# Tuning a minibinder against a CRISPR type III-associated protein

The target was a CRISPR type III-associated protein domain-containing protein from Actinomycetes, possibly a single domain of it.

Target sequence: MRVTITFHGPFRIATGSGRPGIDAAVDRNSLLPASSLKGLMRDSAERLLPGLPRLVEAVFGGPRHPTAWGWDAARFTGEVPVVTTRARVRLDEESGAALRDHLMYGEEVWAHAAEFTVTQHGPLPETGGPPLDRDGQLAVLACAAAGVHSLGSGRRRGLGWVRWMPEDPGVDEELITRFTGLAEQWRNHQHA

Starting minibinder, 63 residues: MKFTKEDLEIIKKGKEFYEWPKENISLDLLEAFNEMDELLDLFDEHDDDEFDEVFDNIDEYLK

Folding the sequences together gives this model.
């Protein structure tokens, strides 16, 4: 499956540590790593499949079995990404008021588009649930990708607005019908 | 650029999908994906700060 990403604003996938003068930094050598793409798709799948952690685990992996799928890192297309620094006022969490004399400095990534692939690297696991073949797993992956509209933290302040467009398969009425039917099968199976 | 009543309805619907509760299993995904596409188109047409203000406070703007 191939996924095209269009960026509708700057984004930041923080490294979890800052640098001198920068409170939230990005890794300039890995602006959009494969682990982040997988995590965003898993989070999307969890939102789209509420109460179905076994189905999400069957596709994305978990304690019982690894995922059969591999994510590559995104390849930016068109213009080269630009990293900028932006100052923000830190807000008090309880009041929402600005903290006096406090600025937070964060890096932001400006990009036009990117693409990445999700490929089958191993055999599909036996799930112990309803049958889940390659087409069923691809339906979950495609809908999860199409459901990603936020990238990283800070979406609220114009950060991380994205559109993800899967291909092979793409999301159409037939694929969505397959996805919802699969979700219903797994929900009925969970009923004891 | 100002937000029309139609724009506010687009924002309201898109926000409902974006904040969808994890317990809700009844979902029209085709409609939801189409509403999010409209939301992104609207976001592109407006200033980020103005859009975020209306997005966060949408119920106040619909009164």
């Amino acid at each position: 499956m191939r996924v095209t990403i269009t960026f509708h604003g700057p984004f930041r996938i923080a490294t979890g540590s800052g640098r001198p003068g920068i409170d939230a930094a990005v890794d300039r050598n890995s602006l959009l790593p494969a682990s982040s793409l997988k995590g965003l798709m898993r989070d999307s799948a969890e939102r789209l499949l509420p109460g179905l952690p076994r189905l999400v685990e069957a596709v994305f992996g978990g304690p019982r079995h690894p995922t059969a799928w591999g994510w590559d890192a995104a390849r930016f297309t068109g213009e080269v990404p630009v990293v900028t620094t932006r100052a923000r006022v830190r807000l008090d969490e309880e009041s929402g008021a600005a903290l006096r004399d406090h600025l937070m400095y964060g890096e932001e990534v400006w990009a036009h588009a990117a693409e990445f692939t999700v490929t089958q690297h191993g055999p599909l696991p036996e799930t112990g649930g309803p049958p889940l073949d390659r087409d069923g797993q691809l339906a979950v992956l495609a809908c999860a990708a199409a459901g990603v509209h936020s990238l990283g933290s800070g979406r609220r302040r114009g950060l991380g607005w994205v559109r993800w467009m899967p291909e092979d398969p793409g999301v159409d009425e037939e694929l969505i019908t397959r996805f919802t039917g699969l979700a219903e099968q797994w929900r009925n199976h969970q009923h004891a | 650029m100002k937000f029309t009543k139609e724009d506010l309805e687009i924002i309201k619907k898109g926000k409902e999908f974006y904040e969808w509760p994890k317990e809700n299993i009844s979902l029209d995904l085709l409609e939801a994906f189409n509403e999010m596409d409209e939301l992104l188109d609207l976001f592109d047409e407006h200033d980020d700060d103005e859009f975020d203000e209306v997005f966060d406070n949408i119920d106040e703007y619909l009164k």

The target site combined a largely nonpolar helical surface (Leu48, Cys143, Ala146, Ile176, Phe179) with loops and strand carrying His8, His149, Arg157, Trp161, Val162 and Arg163. Arg47 and Glu173 added charges on the helical side. All structures and binding effects here were computed, and none was measured in a laboratory.

Each trial mutated the template, meaning the best design so far. The first template, the starting binder, could not be placed reliably on the target.

## The binder's helices and first loop

Trial 1 put lysine in place of both Asp37 and Leu40 in the binder's second helix, and leucine in place of Phe55 in the third. What followed for predicted binding was impairment. Neither version docked convincingly, so contacts could not explain the loss.

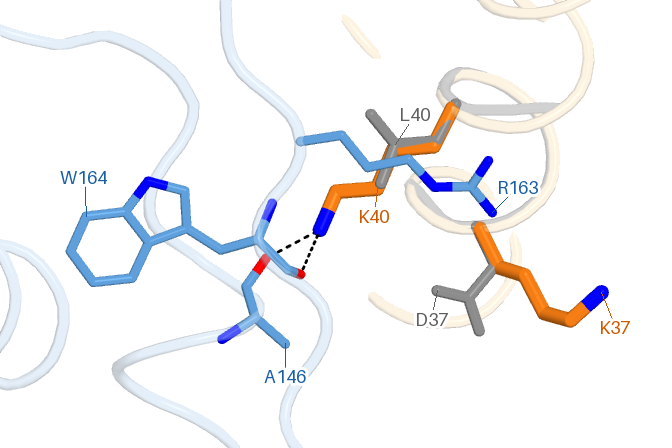
Lysines replacing Asp37 and Leu40 near target Ala146, Arg163 and Trp164, with the old binder laid onto the new pose; in close-ups, old side chains are gray, new ones orange and target residues blue. Each close-up shows one of several predicted models, with close polar atoms joined by dashes; the text counts only contacts that most of the models share.

For trial 2, with lysine in place of Glu19 in the first helix and glutamine in place of Leu29 in the second, the computed call was that binding went down. The mutations reversed a charge and made a nonpolar position polar, but the pose remained too uncertain to blame either.

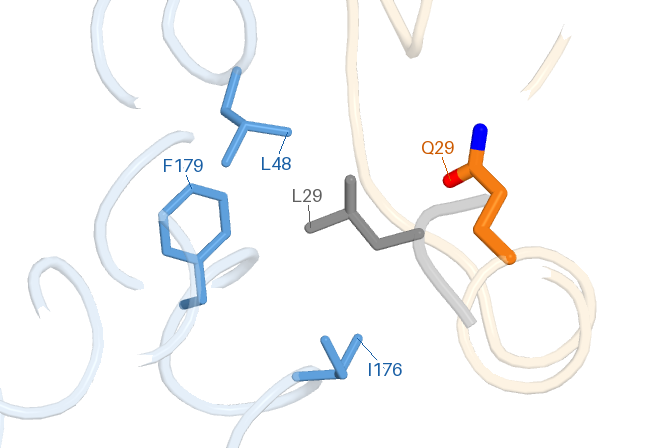
Glutamine replacing Leu29, with target Leu48, Ile176 and Phe179.

When trial 3 introduced arginine in place of Asn24, modelled binding was essentially unchanged. This loop residue only grazed target Pro50, apparently too little to matter, and the template stayed.

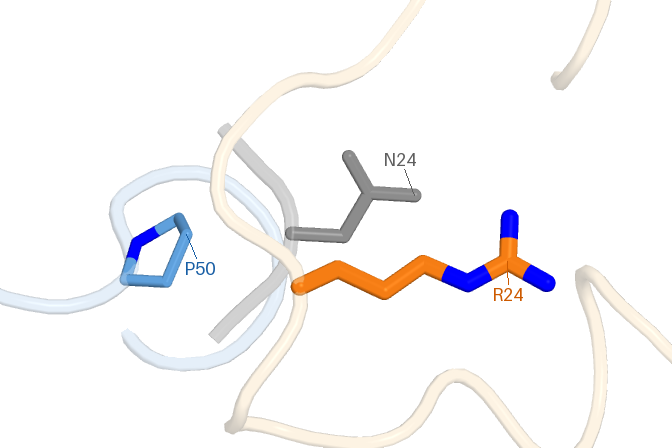
Arginine replacing Asn24, with target Pro50.

Trial 4 put glutamate in place of Tyr18 and tryptophan in place of both Asp52 and Phe55; predicted affinity was about the same. Glu18 brushed target Arg47, both new rings lay against target Trp161, and Trp52 also reached target Arg156. These contacts brought no net benefit, and the mutations were dropped.

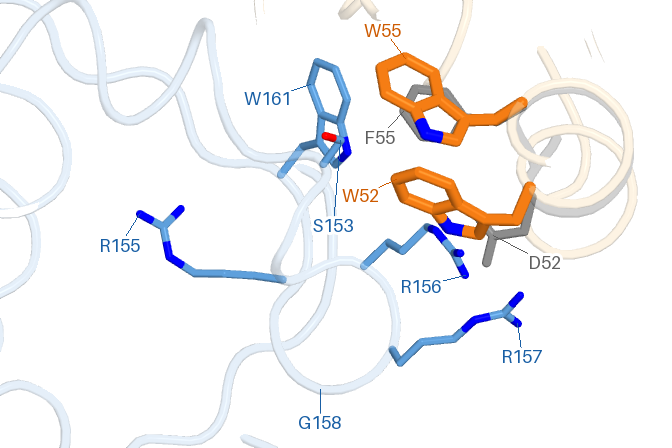
Tryptophans replacing Asp52 and Phe55, with target residues including Arg156, Arg157 and Trp161.

With tyrosine in place of Asn24 and tryptophan in place of Leu29, trial 5 likely ranked below the template as a binder. The added aromatic bulk produced no dependable pose to interpret.

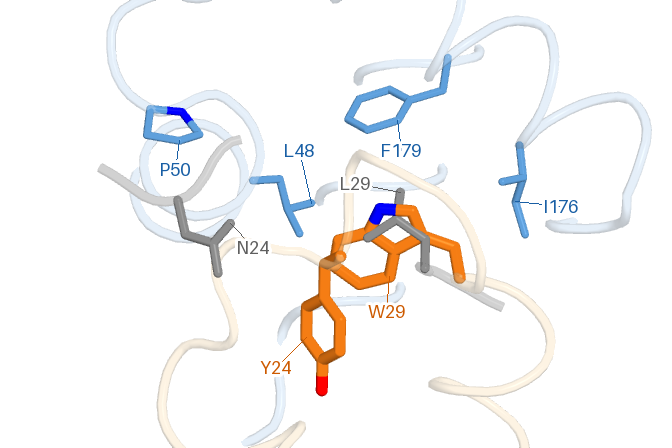
Tryptophan replacing Leu29 and tyrosine replacing Asn24, with target Leu48, Pro50, Ile176 and Phe179.

Trial 6 used asparagine in place of Phe17, serine in place of Phe33 and glutamate in place of Asp37. The predicted consequence was poorer binding. Losing two aromatic rings may have removed useful nonpolar surface, although the placement was again unreliable.

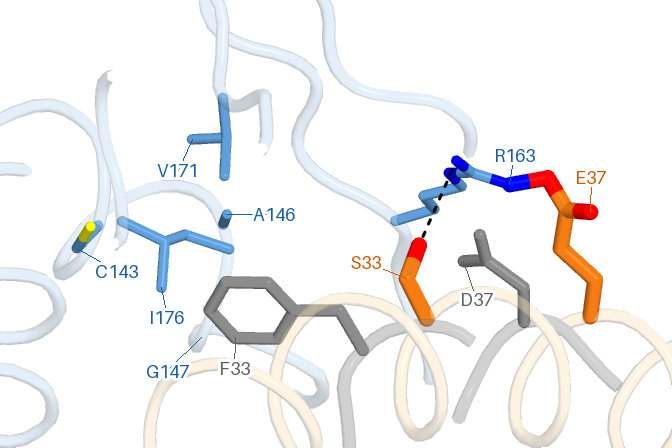
Serine replacing Phe33 and glutamate replacing Asp37, with target residues including Cys143, Ala146, Arg163 and Ile176.

## Around target His149 and Trp161

The call for trial 7, histidine in place of Met36 in the second helix, was that computed binding went up. The binder now had a well-defined pose, with His36 resting against target His149. A compact ring with hydrogen-bonding nitrogens plausibly suited this partly polar spot better than a flexible methionine. This variant became the template.

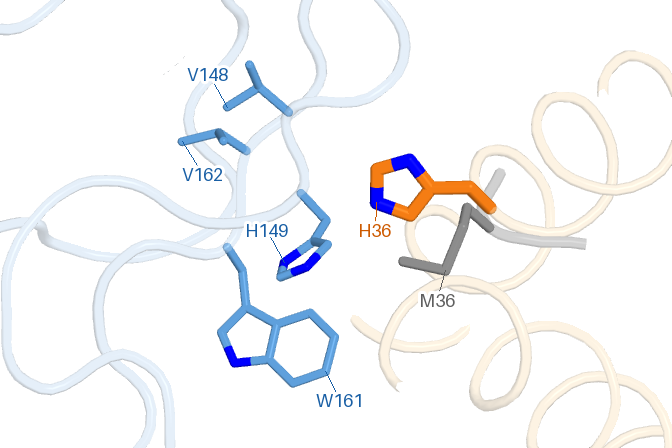
Histidine replacing Met36, with target Val148, His149, Trp161 and Val162.

When trial 8 introduced leucine in place of Pro21, tyrosine in place of Leu40 and tryptophan in place of Phe51, predicted binding was greatly weakened. In the template, Pro21 had skimmed target Arg47, Leu40 had nestled among target His8, Trp161 and Arg163, and Phe51 had also met Trp161. The variant lost its defined pose. Larger rings may have crowded the Trp161 region, though removing the proline could also have disturbed the loop.

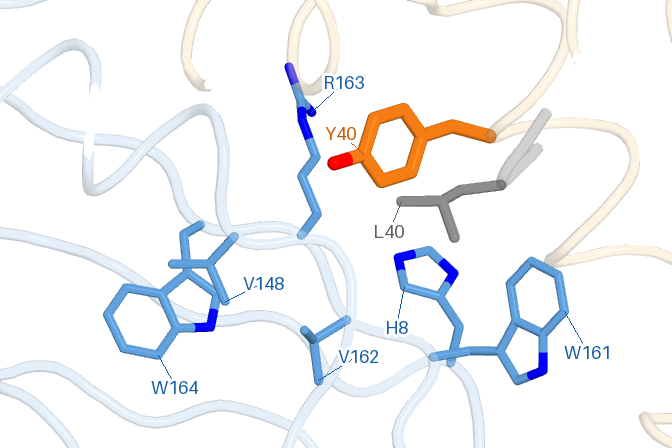
Tyrosine replacing Leu40, with the variant laid onto the earlier pose near target His8, Trp161 and Arg163.

## The rim of the interface

Modelled affinity after trial 9, glycine in place of Lys22, was about unchanged. Neither loop residue made lasting contact with the target. Elsewhere, Pro21 settled against target Arg47, and target Arg163 gained a hydrogen bond from the Asp37 backbone and a salt bridge with Asp41, while Asp52 lost its hydrogen bond to the target's Gly158 backbone. The template was retained.

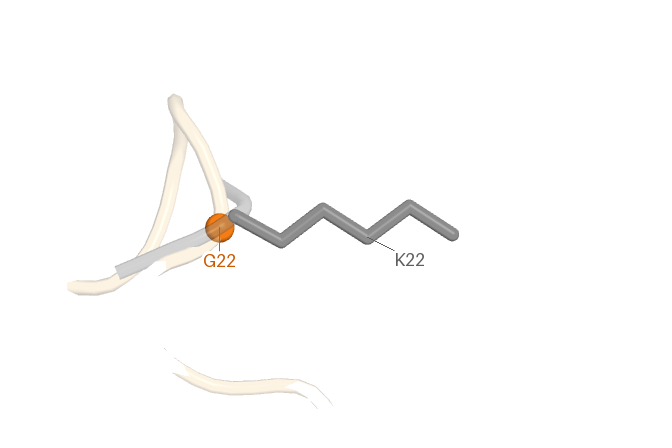
Glycine replacing Lys22, with no target residue close enough to draw.

With lysine in place of Glu38 in the second helix and glutamate in place of Asp49 in the third, trial 10 likely ranked above the template. Neither position engaged the target consistently, before or after, so the contacts left this gain unexplained. Both mutations were carried forward.

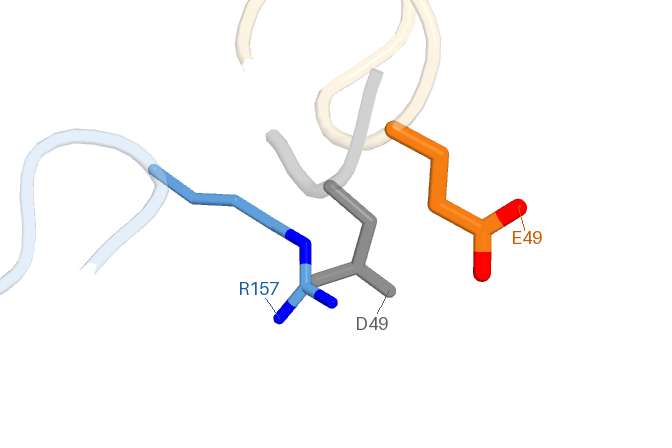
Glutamate replacing Asp49, with target Arg157.

## Along the second helix

Trial 11 placed serine in place of Glu23, histidine in place of Asp37 and tyrosine in place of Phe43. Predicted binding was enhanced. Loop position 23 stayed clear of the target. His37 kept the packing against target Arg163 but exchanged the aspartate's salt bridge for a hydrogen bond. Phe43 had touched target His8, Gly158 and Trp161; Tyr43 kept the latter two and reached Arg157, hydrogen-bonding to its backbone. The added hydroxyl may have helped, but it was not tested alone. All three mutations entered the template.

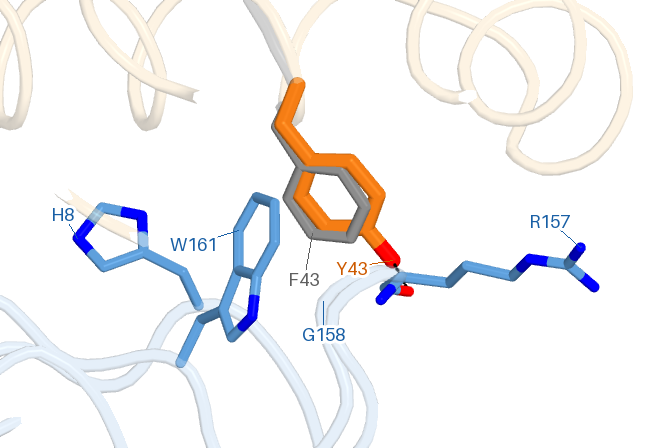
Tyrosine replacing Phe43, with target His8, Arg157, Gly158 and Trp161.

For trial 12, with alanine in place of Gly14, glycine in place of Lys22 and lysine in place of Leu30, the computed call was stronger binding. Leu30 had lain against target Glu173 and Ile176, whereas Lys30 lay along Glu173 and formed a salt bridge with it, a plausible benefit beside an acidic residue. Positions 14 and 22 made no persistent target contact, though alanine may have stabilized the first helix.

Elsewhere, His36 gained a hydrogen bond to the target's Val162 backbone, Trp20 met target Pro50, and Tyr43 shifted from target Gly158 to His8. Phe17 and Phe33 lost contact with target Gly147 and Cys143, respectively. The whole set was kept.

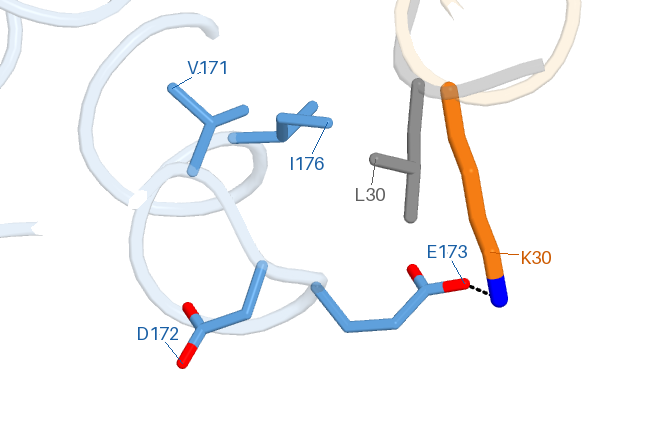
Lysine replacing Leu30, with target Val171, Asp172, Glu173 and Ile176.

When trial 13 introduced glutamate in place of Asp7, isoleucine in place of Leu27 and methionine in place of His36, modelled binding was sharply weakened. Position 7 stayed off the target, and position 27 lost a glancing contact with target Leu48. Met36 still packed against target His149 and Trp161, but the hydrogen bond to Val162 was gone. Phe17 also lost its packing and backbone hydrogen bond with target Arg47, and Trp20 left Pro50. Together with trial 7, this suggested that position 36 needed histidine's polar ring, though the other mutations may have contributed.

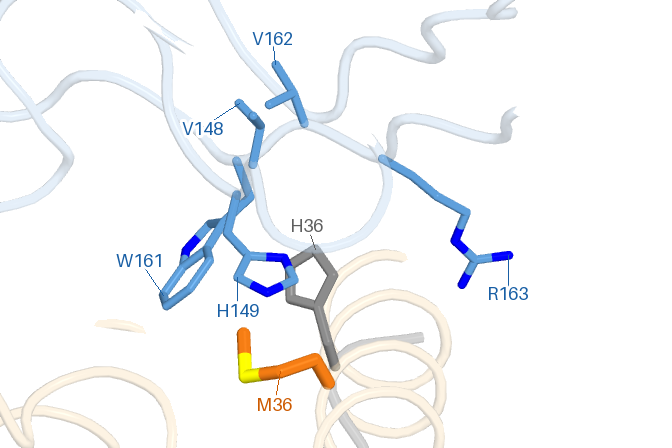
Methionine replacing His36, with target Val148, His149, Trp161, Val162 and Arg163.

## Near target Leu48 and His8

Predicted affinity after trial 14, threonine in place of Asp28 in the loop and tyrosine in place of Glu35 in the second helix, was improved. Neither position held a target contact before or after, so any effect was probably indirect. Neighbouring Leu29 gained packing against target Leu48 and Cys143, and Pro21 against Arg47, while Trp20 left Pro50 and His37 lost its hydrogen bond to Arg163. This became the template.

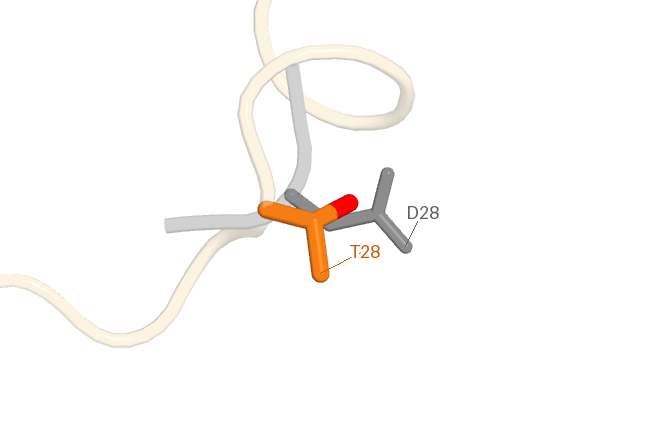
Threonine replacing Asp28, with no target residue close enough to draw.

With asparagine in place of both Leu29 and Phe55, trial 15 likely ranked far below the template. Leu29 had sat among target Leu48, Cys143, Ile176 and Phe179, and Phe55 against target Arg157 and Trp161. The variant could no longer be placed with confidence. Small polar amides were presumably poor substitutes at these packing positions, although their effects could not be separated.

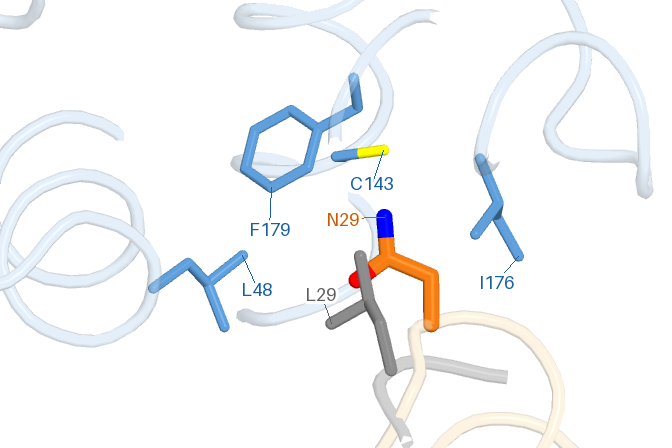
Asparagine replacing Leu29, with the variant laid onto the earlier pose near target Leu48, Cys143, Ile176 and Phe179.

Trial 16 put methionine in place of His36 and phenylalanine in place of both Leu40 and Tyr43. What followed for predicted binding was severe impairment, with no reliable pose. His36 had touched target His149 and bonded to the Val162 backbone, while Leu40 and Tyr43 had both packed against target His8 and Trp161. Losing that hydrogen bond and enlarging position 40 were both plausible causes.

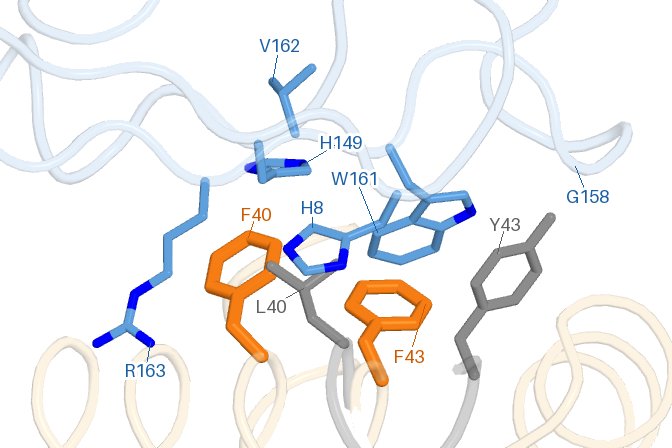
Phenylalanines replacing Leu40 and Tyr43, with target residues including His8, Trp161 and Arg163.

## The whole interface

The best design was that of trial 14, combining the mutations of trials 7, 10, 11, 12 and 14. It had a confidently modelled interface and was predicted to bind far better than the start.

Final sequence: MKFTKEDLEIIKKAKEFYEWPGSNISLTLKEAFNYHHKLLDLYDEHDDEEFDEVFDNIDEYLK

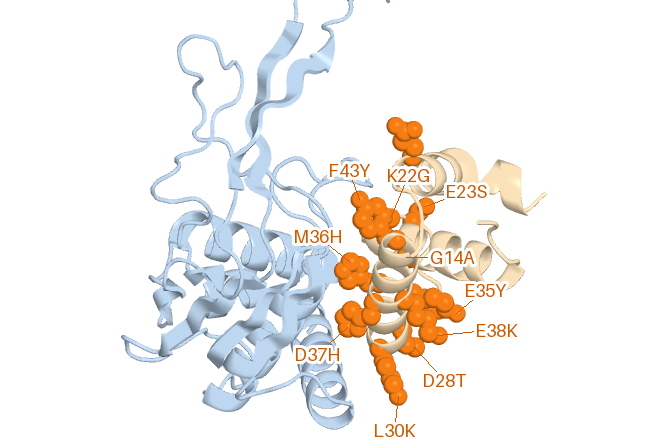
The final complex, with the target pale blue, the binder pale orange and side chains differing from the start as orange spheres.

The predictions favored a binder anchored by its second helix. Histidine at position 36, against target His149 and hydrogen-bonded to the Val162 backbone, had the clearest support, being the only gain from a lone mutation. On the target's nonpolar helices, the model used medium-sized Leu29 and aromatic Phe33, with Lys30 pairing with target Glu173. Around target Trp161 it used aliphatic Leu39 and Leu40 and aromatic Tyr18, Tyr43 and Phe55. His37 lay against target Arg163, Asp44 hydrogen-bonded to target His8, and Phe17, Trp20 and Pro21 covered the target's Arg47 to Pro50 edge.

The predictions argued against methionine at 36, polar residues or tryptophan at 29, lysine or aromatic rings at 40, and small polar residues at 17, 33 or 55. Apart from the preference at 36, these warnings came only from combined mutations, so they applied less certainly to each position alone.